# Reviewing side-chain swaps in a minibinder for a Nocardia tail fiber domain-containing protein

A tryptophan on a strand marks this site, with a methionine, further aromatic rings and a pair of lysines on the loops around it. The target is a tail fiber domain-containing protein from Nocardia, possibly a single domain of it.

Target sequence: MGSERAVNGYDILAEVVRLPISTWRYEWESPDVRHLGPMAQDFRAAFGFGDSDKKIYNVDANGVALVCIQALHNEIAALRAELGQLRAES

The binder has 76 residues and meets the site with three helices and the loop between the first two.

Starting binder sequence: SREELIAFLSIKADNLYNDIIAFPHPDLEVNRAIREGSSSATIRRAKKRAKEAKAEQGAILKEYQATKKILEALLQ

Co-folded model of the target and the binder:
Amino acid sequence: MGSERAVNGYDILAEVVRLPISTWRYEWESPDVRHLGPMAQDFRAAFGFGDSDKKIYNVDANGVALVCIQALHNEIAALRAELGQLRAES
Amino acid sequence: SREELIAFLSIKADNLYNDIIAFPHPDLEVNRAIREGSSSATIRRAKKRAKEAKAEQGAILKEYQATKKILEALLQ
């Protein structure tokens, strides 16, 4: 049976920050269409999610984004606490 | 019914489209390898992976296009 694993959100965030992002349009698409995202190989190398180095599944891309939002929220909360402490000391 | 078939094919088309765009452009890896001056072996591997990805994506695109044609006929 598969099991749940904890995720280190700060490690995920660090990988996202370094992830090269590009745009593209497939040959069959209107020139007005533009897609945005990482190369599949980079995504797989950074996170290991999915079952292919040719594809990025929406569920995995969305999960990475959610983890990053949580990590950033925690960083902001920590910074706000530090700022509040500095103001109280002045 | 005709309405049920339209609904089913609409959902199928949406799913096929989402699967098509799950492939970042297959040439992105090749283009990077060439730009970075990678070895001939690295470039050949990238080209092979791009060819395989294009074949996989292309099969889904063909099914998507066929599904869309049926939908368009039903909606006329």

All structures and changes in binding here are computed, not measured. Each variant is compared with the template, the best design up to that point.

## Y17T/E29M/R32Q

On helix 1, binder Y17 grazes target E29 and H35. On helix 2, binder E29 rests against target M39 and Q41, while R32 lies on M39 and forms a salt bridge with target D42. Once these swaps are introduced, the predicted interaction weakens sharply. No reliable pose emerges, so the lost charge pair is only one possible cause.

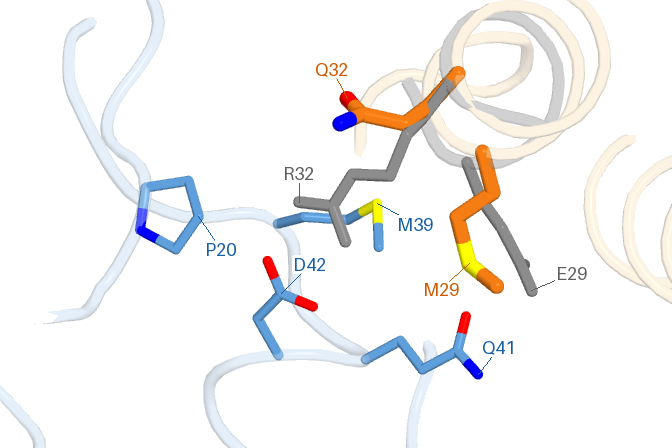
R32Q and E29M overlaid on the template's pose, with old side chains in gray, new ones in orange, and target M39, Q41 and D42 in blue. Only one of the repeated predictions is pictured each time, with dashes for its possible hydrogen bonds; some don't hold up in repeat predictions, and the text doesn't count them.

## P24V/Q57V

Binder P24, in the loop, nestles among target W24, M39, A40 and I56; Q57 on helix 3 lies against target Y26 and W28. Following P24V/Q57V, the binder is expected to bind far less tightly, and its placement is uncertain. Valine is nonpolar but lacks the ring by which proline may hold the loop in shape, though either swap could be responsible.

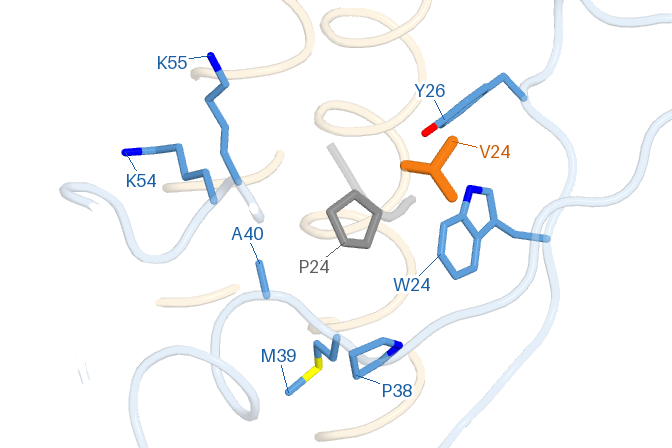
P24V overlaid on the template's pose among target W24, M39 and A40.

## F23D/L28E

Binder F23, in the loop, leans on target K54 and K55 and makes a backbone hydrogen bond to target Y26. Binder L28 on helix 2 covers target W24 and M39. Benchmarked against the template, this variant ranks far lower for predicted binding, with no dependable pose. Both swaps put carboxylates where nonpolar surfaces meet, and burying them is probably costly even near lysines.

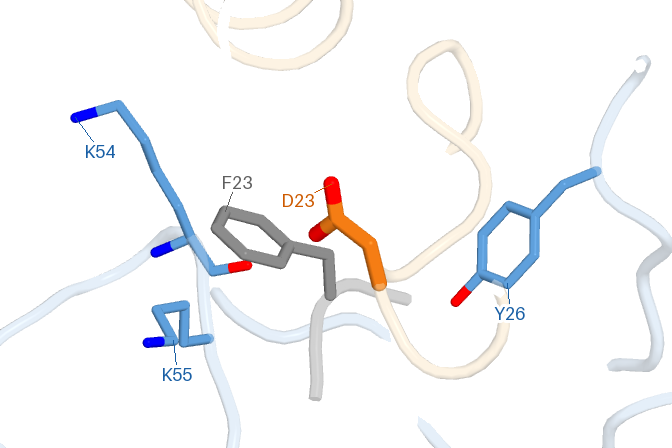
F23D overlaid on the template's pose beside target Y26, K54 and K55.

## L5R/A53E

Binder L5 on helix 1 has no lasting target contact, and A53 on helix 3 touches target K54. Once L5R/A53E is introduced, the modelled interaction strengthens, and this becomes the template. E53 still touches K54, without a salt bridge. Elsewhere, binder Y17 settles against target W28 and E29, hydrogen bonding to the latter, while binder E29 leaves target Q41. The tyrosine's contacts may explain the gain, but neither swap can be credited alone.

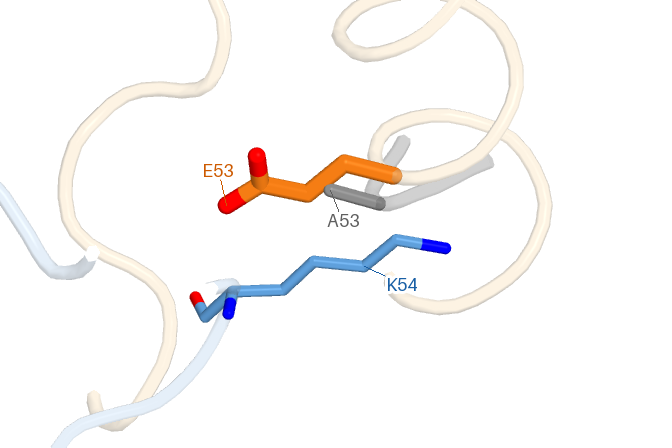
A53E beside target K54.

## P24L/H25L/E53W

Binder P24 sits against target W24 and its nonpolar neighbors. Next in the loop, H25 contacts target W24, Y26 and E27, hydrogen bonding to E27; binder E53 touches target K54. Following these swaps, the binder is predicted to bind much less tightly and cannot be placed with confidence. Leucine offers neither proline's rigidity nor histidine's polar ring, which may unsettle the loop; the tryptophan's bulk could also contribute.

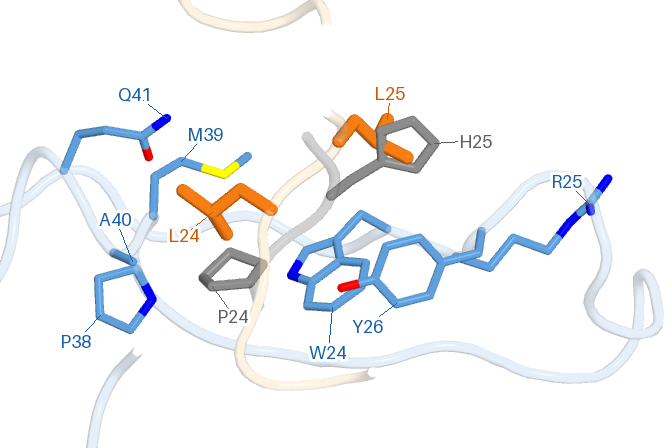
P24L and H25L near target W24, Y26, M39 and A40.

## A7E/I20L

Both positions are on binder helix 1, where A7 makes no consistent target contact and I20 rests on target W28. Benchmarked against the template, A7E/I20L ranks higher for predicted binding and is carried forward. L20 also rests on W28, and E7 stays out of the interface. Leucine may fit the indole better, but the unchanged contacts do not explain the gain.

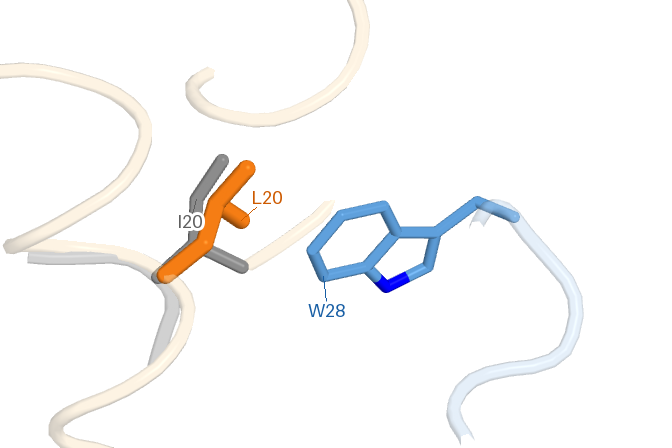
I20L beside target W28.

## P24L/L61Y

Binder P24 contacts target W24, A40 and I56, and L61 on helix 3 lies against target W28. Once P24L/L61Y is introduced, the computed interaction weakens greatly, leaving no trustworthy pose. Losing proline again accompanies a steep drop, which suggests the loop depends on it, although tyrosine might also crowd W28.

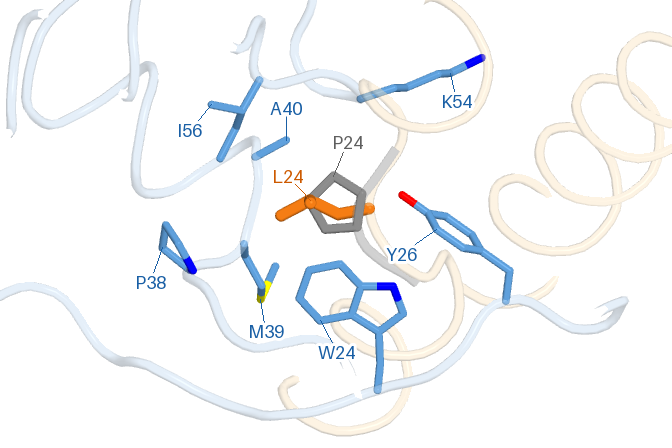
P24L among target W24, M39, A40 and I56.

## R32D/E53A

Binder R32 lies along target M39 and pairs with target D42; binder E53 touches target K54. Following R32D/E53A, binding is expected to be far weaker, and the pose is unresolved. R32D is the likelier cause, since alanine at 53 merely restores the starting residue, whereas aspartate would set a negative charge near D42.

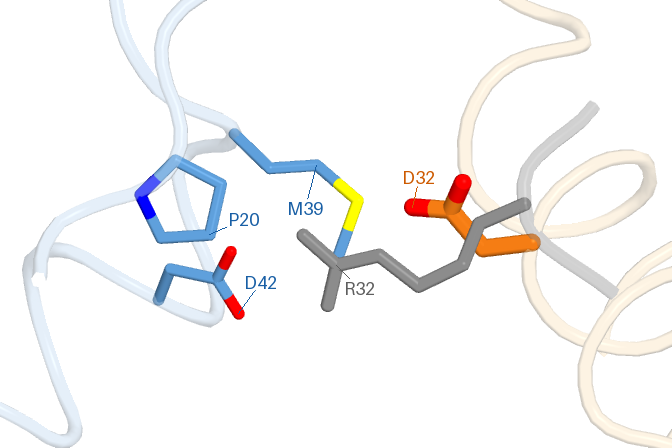
R32D overlaid on the template's pose near target P20, M39 and D42.

## I21V/R49N/E53A

Binder I21 on helix 1 contacts target Y26. On helix 3, R49 has no stable target partner and E53 touches target K54. Benchmarked against the template, this variant ranks higher for predicted binding and takes its place.

V21 meets target H35 as well as Y26, N49 brushes K54, and A53 keeps its K54 contact. Binder E29 regains target Q41, and binder E52 recovers a salt bridge with K54. Valine may seat better, or removing arginine may make the area more welcoming to the target's lysine. The swaps are not separated, but glutamate at 53 appears dispensable.

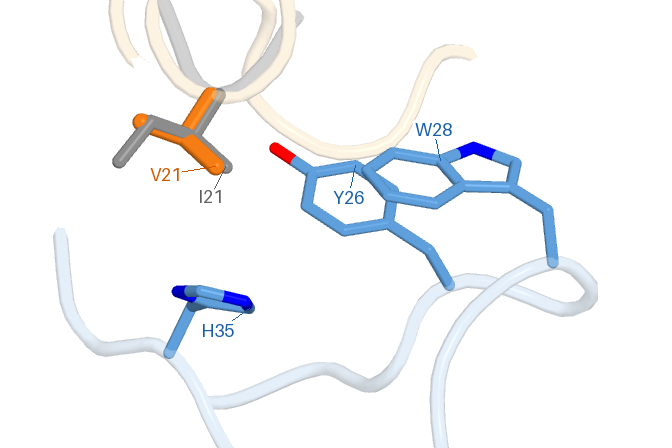
I21V beside target Y26, W28 and H35.

## D19K/A22E

Near the end of helix 1, binder D19 forms a salt bridge with target K55. Binder A22 touches the same lysine and shares a backbone-to-backbone hydrogen bond with target I56. Once D19K/A22E is introduced, the predicted interaction weakens severely, with no clear docking position. K19 would likely repel K55, and glutamate may not fit where the backbones approach so closely.

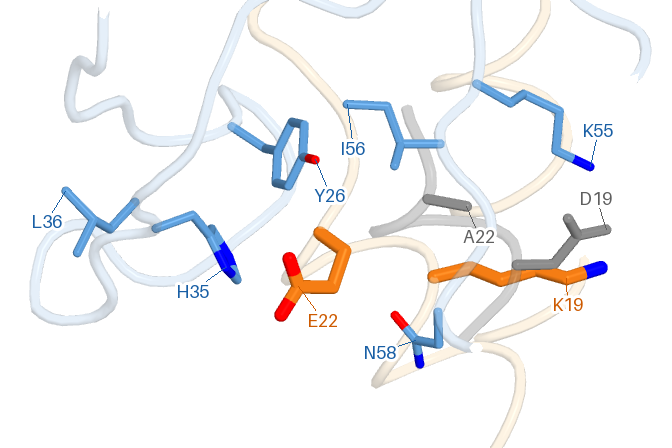
A22E and D19K overlaid on the template's pose near target K55 and I56.

## E56L/L61Q

On helix 3, binder E56 skims target K54, and L61 rests on target W28. Following E56L/L61Q, the binder is predicted to hold the target far less tightly, and no firm pose is found. Polar glutamine is plausibly a poorer cover for the tryptophan, while E56L removes an acid near a lysine.

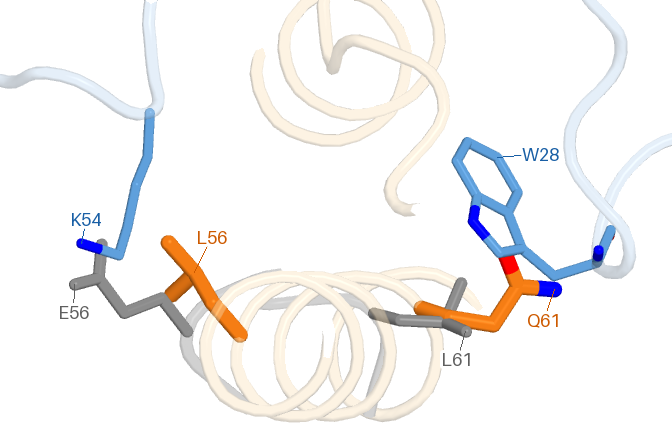
L61Q and E56L overlaid on the template's pose with target W28 and K54.

## A53W/L61F

These swaps enlarge binder A53, which touches target K54, and binder L61, which touches target W28. Benchmarked against the template, the variant ranks far lower for computed binding. Both rings keep those partners, W53 reaches target Q41, binder K54 pairs with target E27, and binder Q57 settles on target Y26. However, binder Y17 loses target W28 and E29. The added bulk may shift the binder enough to pull that part of helix 1 away.

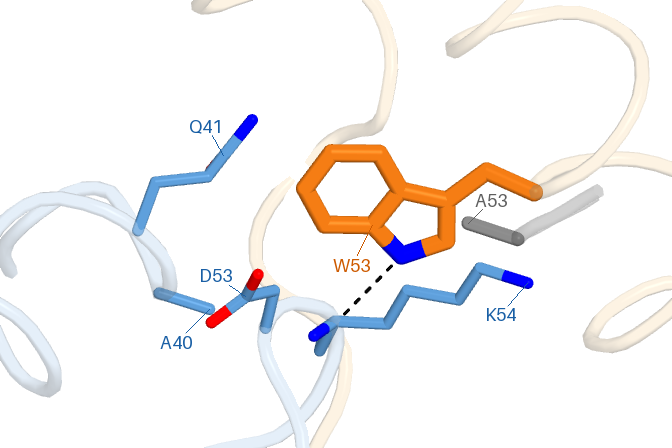
A53W near target Q41 and K54.

## A22N/H25R/E52K

Binder A22 touches target K55 and bonds to the I56 backbone. Binder H25 lies on target W24 and Y26 and hydrogen bonds to target E27, while binder E52 pairs with target K54. Once these swaps are introduced, the modelled interaction weakens drastically, and the pose becomes uncertain. Repulsion between K52 and K54 and crowding around the loop are both plausible.

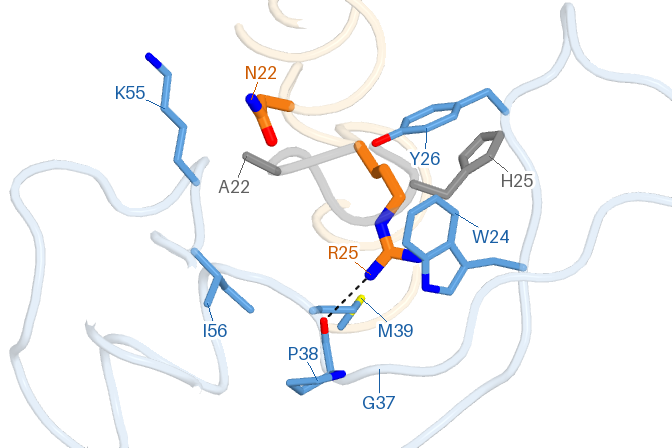
H25R and A22N near target W24, Y26, K55 and I56.

## H25Q/R32Q/G58R

Binder H25 engages target W24, Y26 and E27, and binder R32 spans target M39 and D42. G58 on helix 3 has no regular contact. Following these swaps, the binder is expected to bind much less tightly.

Q25 retains only W24 and Q32 only M39, and binder Y17 loses target W28 and E29. R58 gains a salt bridge with target E27, while target Y26 picks up a backbone hydrogen bond from binder V21 and contact with binder Q57. These additions apparently cannot replace what histidine, arginine and tyrosine provide.

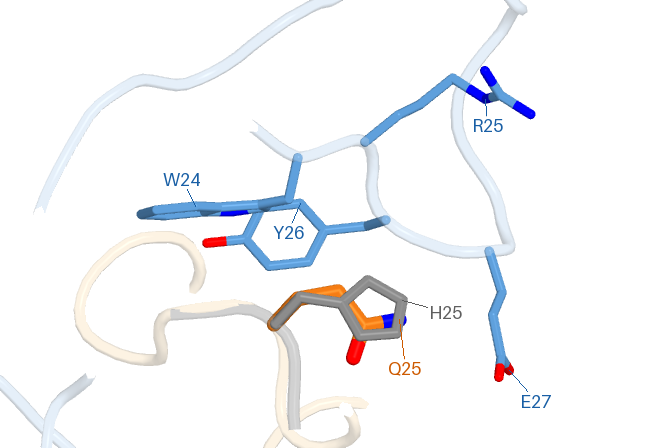
H25Q beside target W24, Y26 and E27.

## A22V/P24Y

Binder A22 adjoins target K55 and I56, and binder P24 tucks among target W24, M39, A40 and I56. Benchmarked against the template, A22V/P24Y ranks far lower for predicted binding. V22 preserves alanine's contacts. Y24 keeps W24 and M39 but trades A40 and I56 for target P38 and a hydrogen bond to target S22.

Binder H25 loses its bond to target E27 and binder E29 leaves M39, although binder E56 and Q57 gain target K55 and Y26, respectively. Tyrosine seems too large for proline's niche, but valine may share the blame.

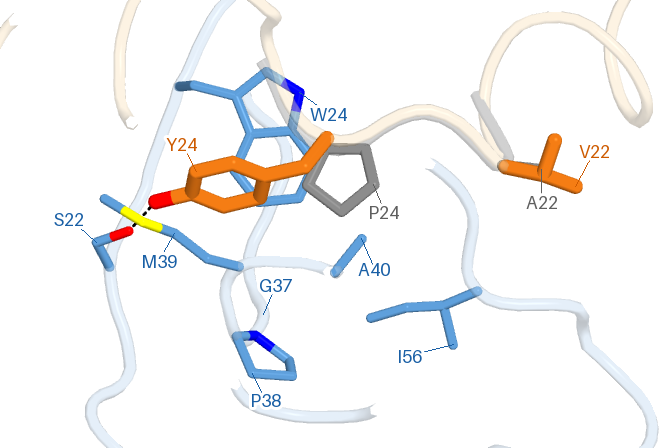
P24Y and A22V among target S22, W24, P38, M39 and I56.

## Y17F/A22S

Binder Y17 lies against target W28 and E29 and hydrogen bonds to that glutamate; binder A22 meets target K55 and I56. Once Y17F/A22S is introduced, the predicted interaction weakens sharply. F17 has no lasting contact, and S22 keeps the backbone bond but loses K55. Binder L28 gains target S22, and binder Q57 gains target Y26, without making up the loss. The tyrosine's hydroxyl may anchor its ring, while a hydroxyl at 22 may suit the lysine's nonpolar stem poorly.

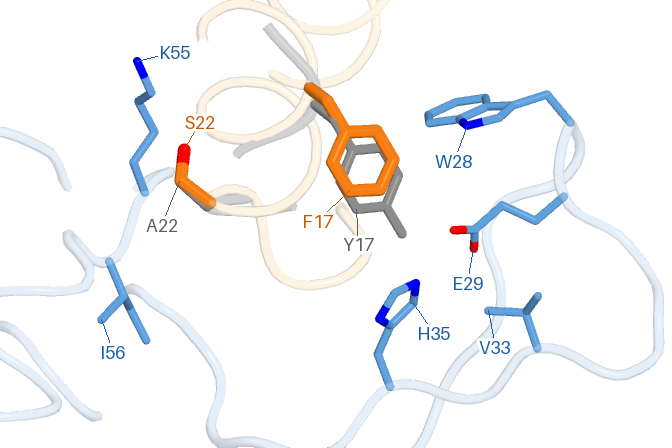
A22S and Y17F with target W28, E29, K55 and I56.

## E52A/Q57M/L61Q

On helix 3, binder E52 pairs with target K54, Q57 lightly touches target Y26 and W28, and L61 covers W28. Following these swaps, binding is predicted to be far weaker, with no convincing pose. Giving up both the salt bridge and leucine's nonpolar contact probably loosens this helix; methionine's part is unclear.

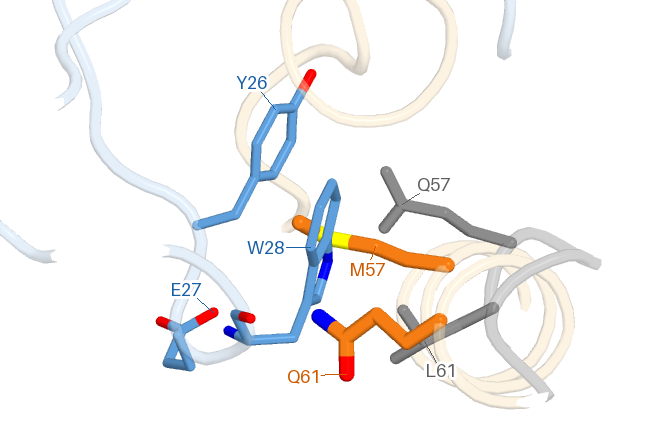
L61Q and Q57M overlaid on the template's pose near target Y26, E27 and W28.

## The design with L5R/A7E/I20L/I21V/R49N

The best design overall is the template produced by I21V/R49N/E53A, with position 53 back at its starting alanine. It ranks far above the starting design for predicted binding, and its interface is modelled with confidence.

Final binder sequence: SREERIEFLSIKADNLYNDLVAFPHPDLEVNRAIREGSSSATIRRAKKNAKEAKAEQGAILKEYQATKKILEALLQ

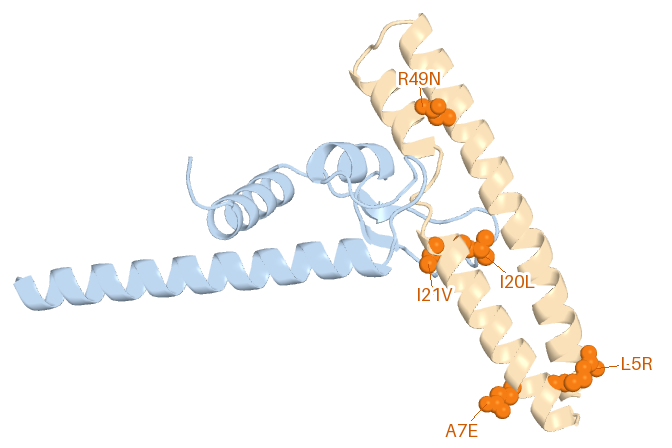
The whole final complex, with the target pale blue, the binder pale orange and side chains that differ from the start as orange spheres.

## What this target wants from a binder

The predictions favor keeping binder positions 22 to 25 intact: a small alanine whose backbone bonds to target I56, phenylalanine against target K54 and K55, proline among target W24, M39, A40 and I56, and histidine reaching target W24, Y26 and E27.

Around that center, they favor modest aliphatic side chains, with binder L28 on target W24 and M39, L20 and L61 on target W28, V21 on target Y26 and H35, and A53 on target K54. The preferred polar partners are binder D19 and E52 for target K55 and K54, binder R32 for target D42, binder Y17 for target E29, and binder E29 for a hydrogen bond to target Q41.

The predictions disfavor variants that replace the proline, reverse or remove paired charges, make nonpolar contacts polar, or add large rings at 53 and 61, even when new contacts appear. Because every variant combines swaps, these preferences are inferences about individual positions. The predicted gains come from variants that leave the center alone and change peripheral charges, with or without conservative aliphatic swaps on helix 1.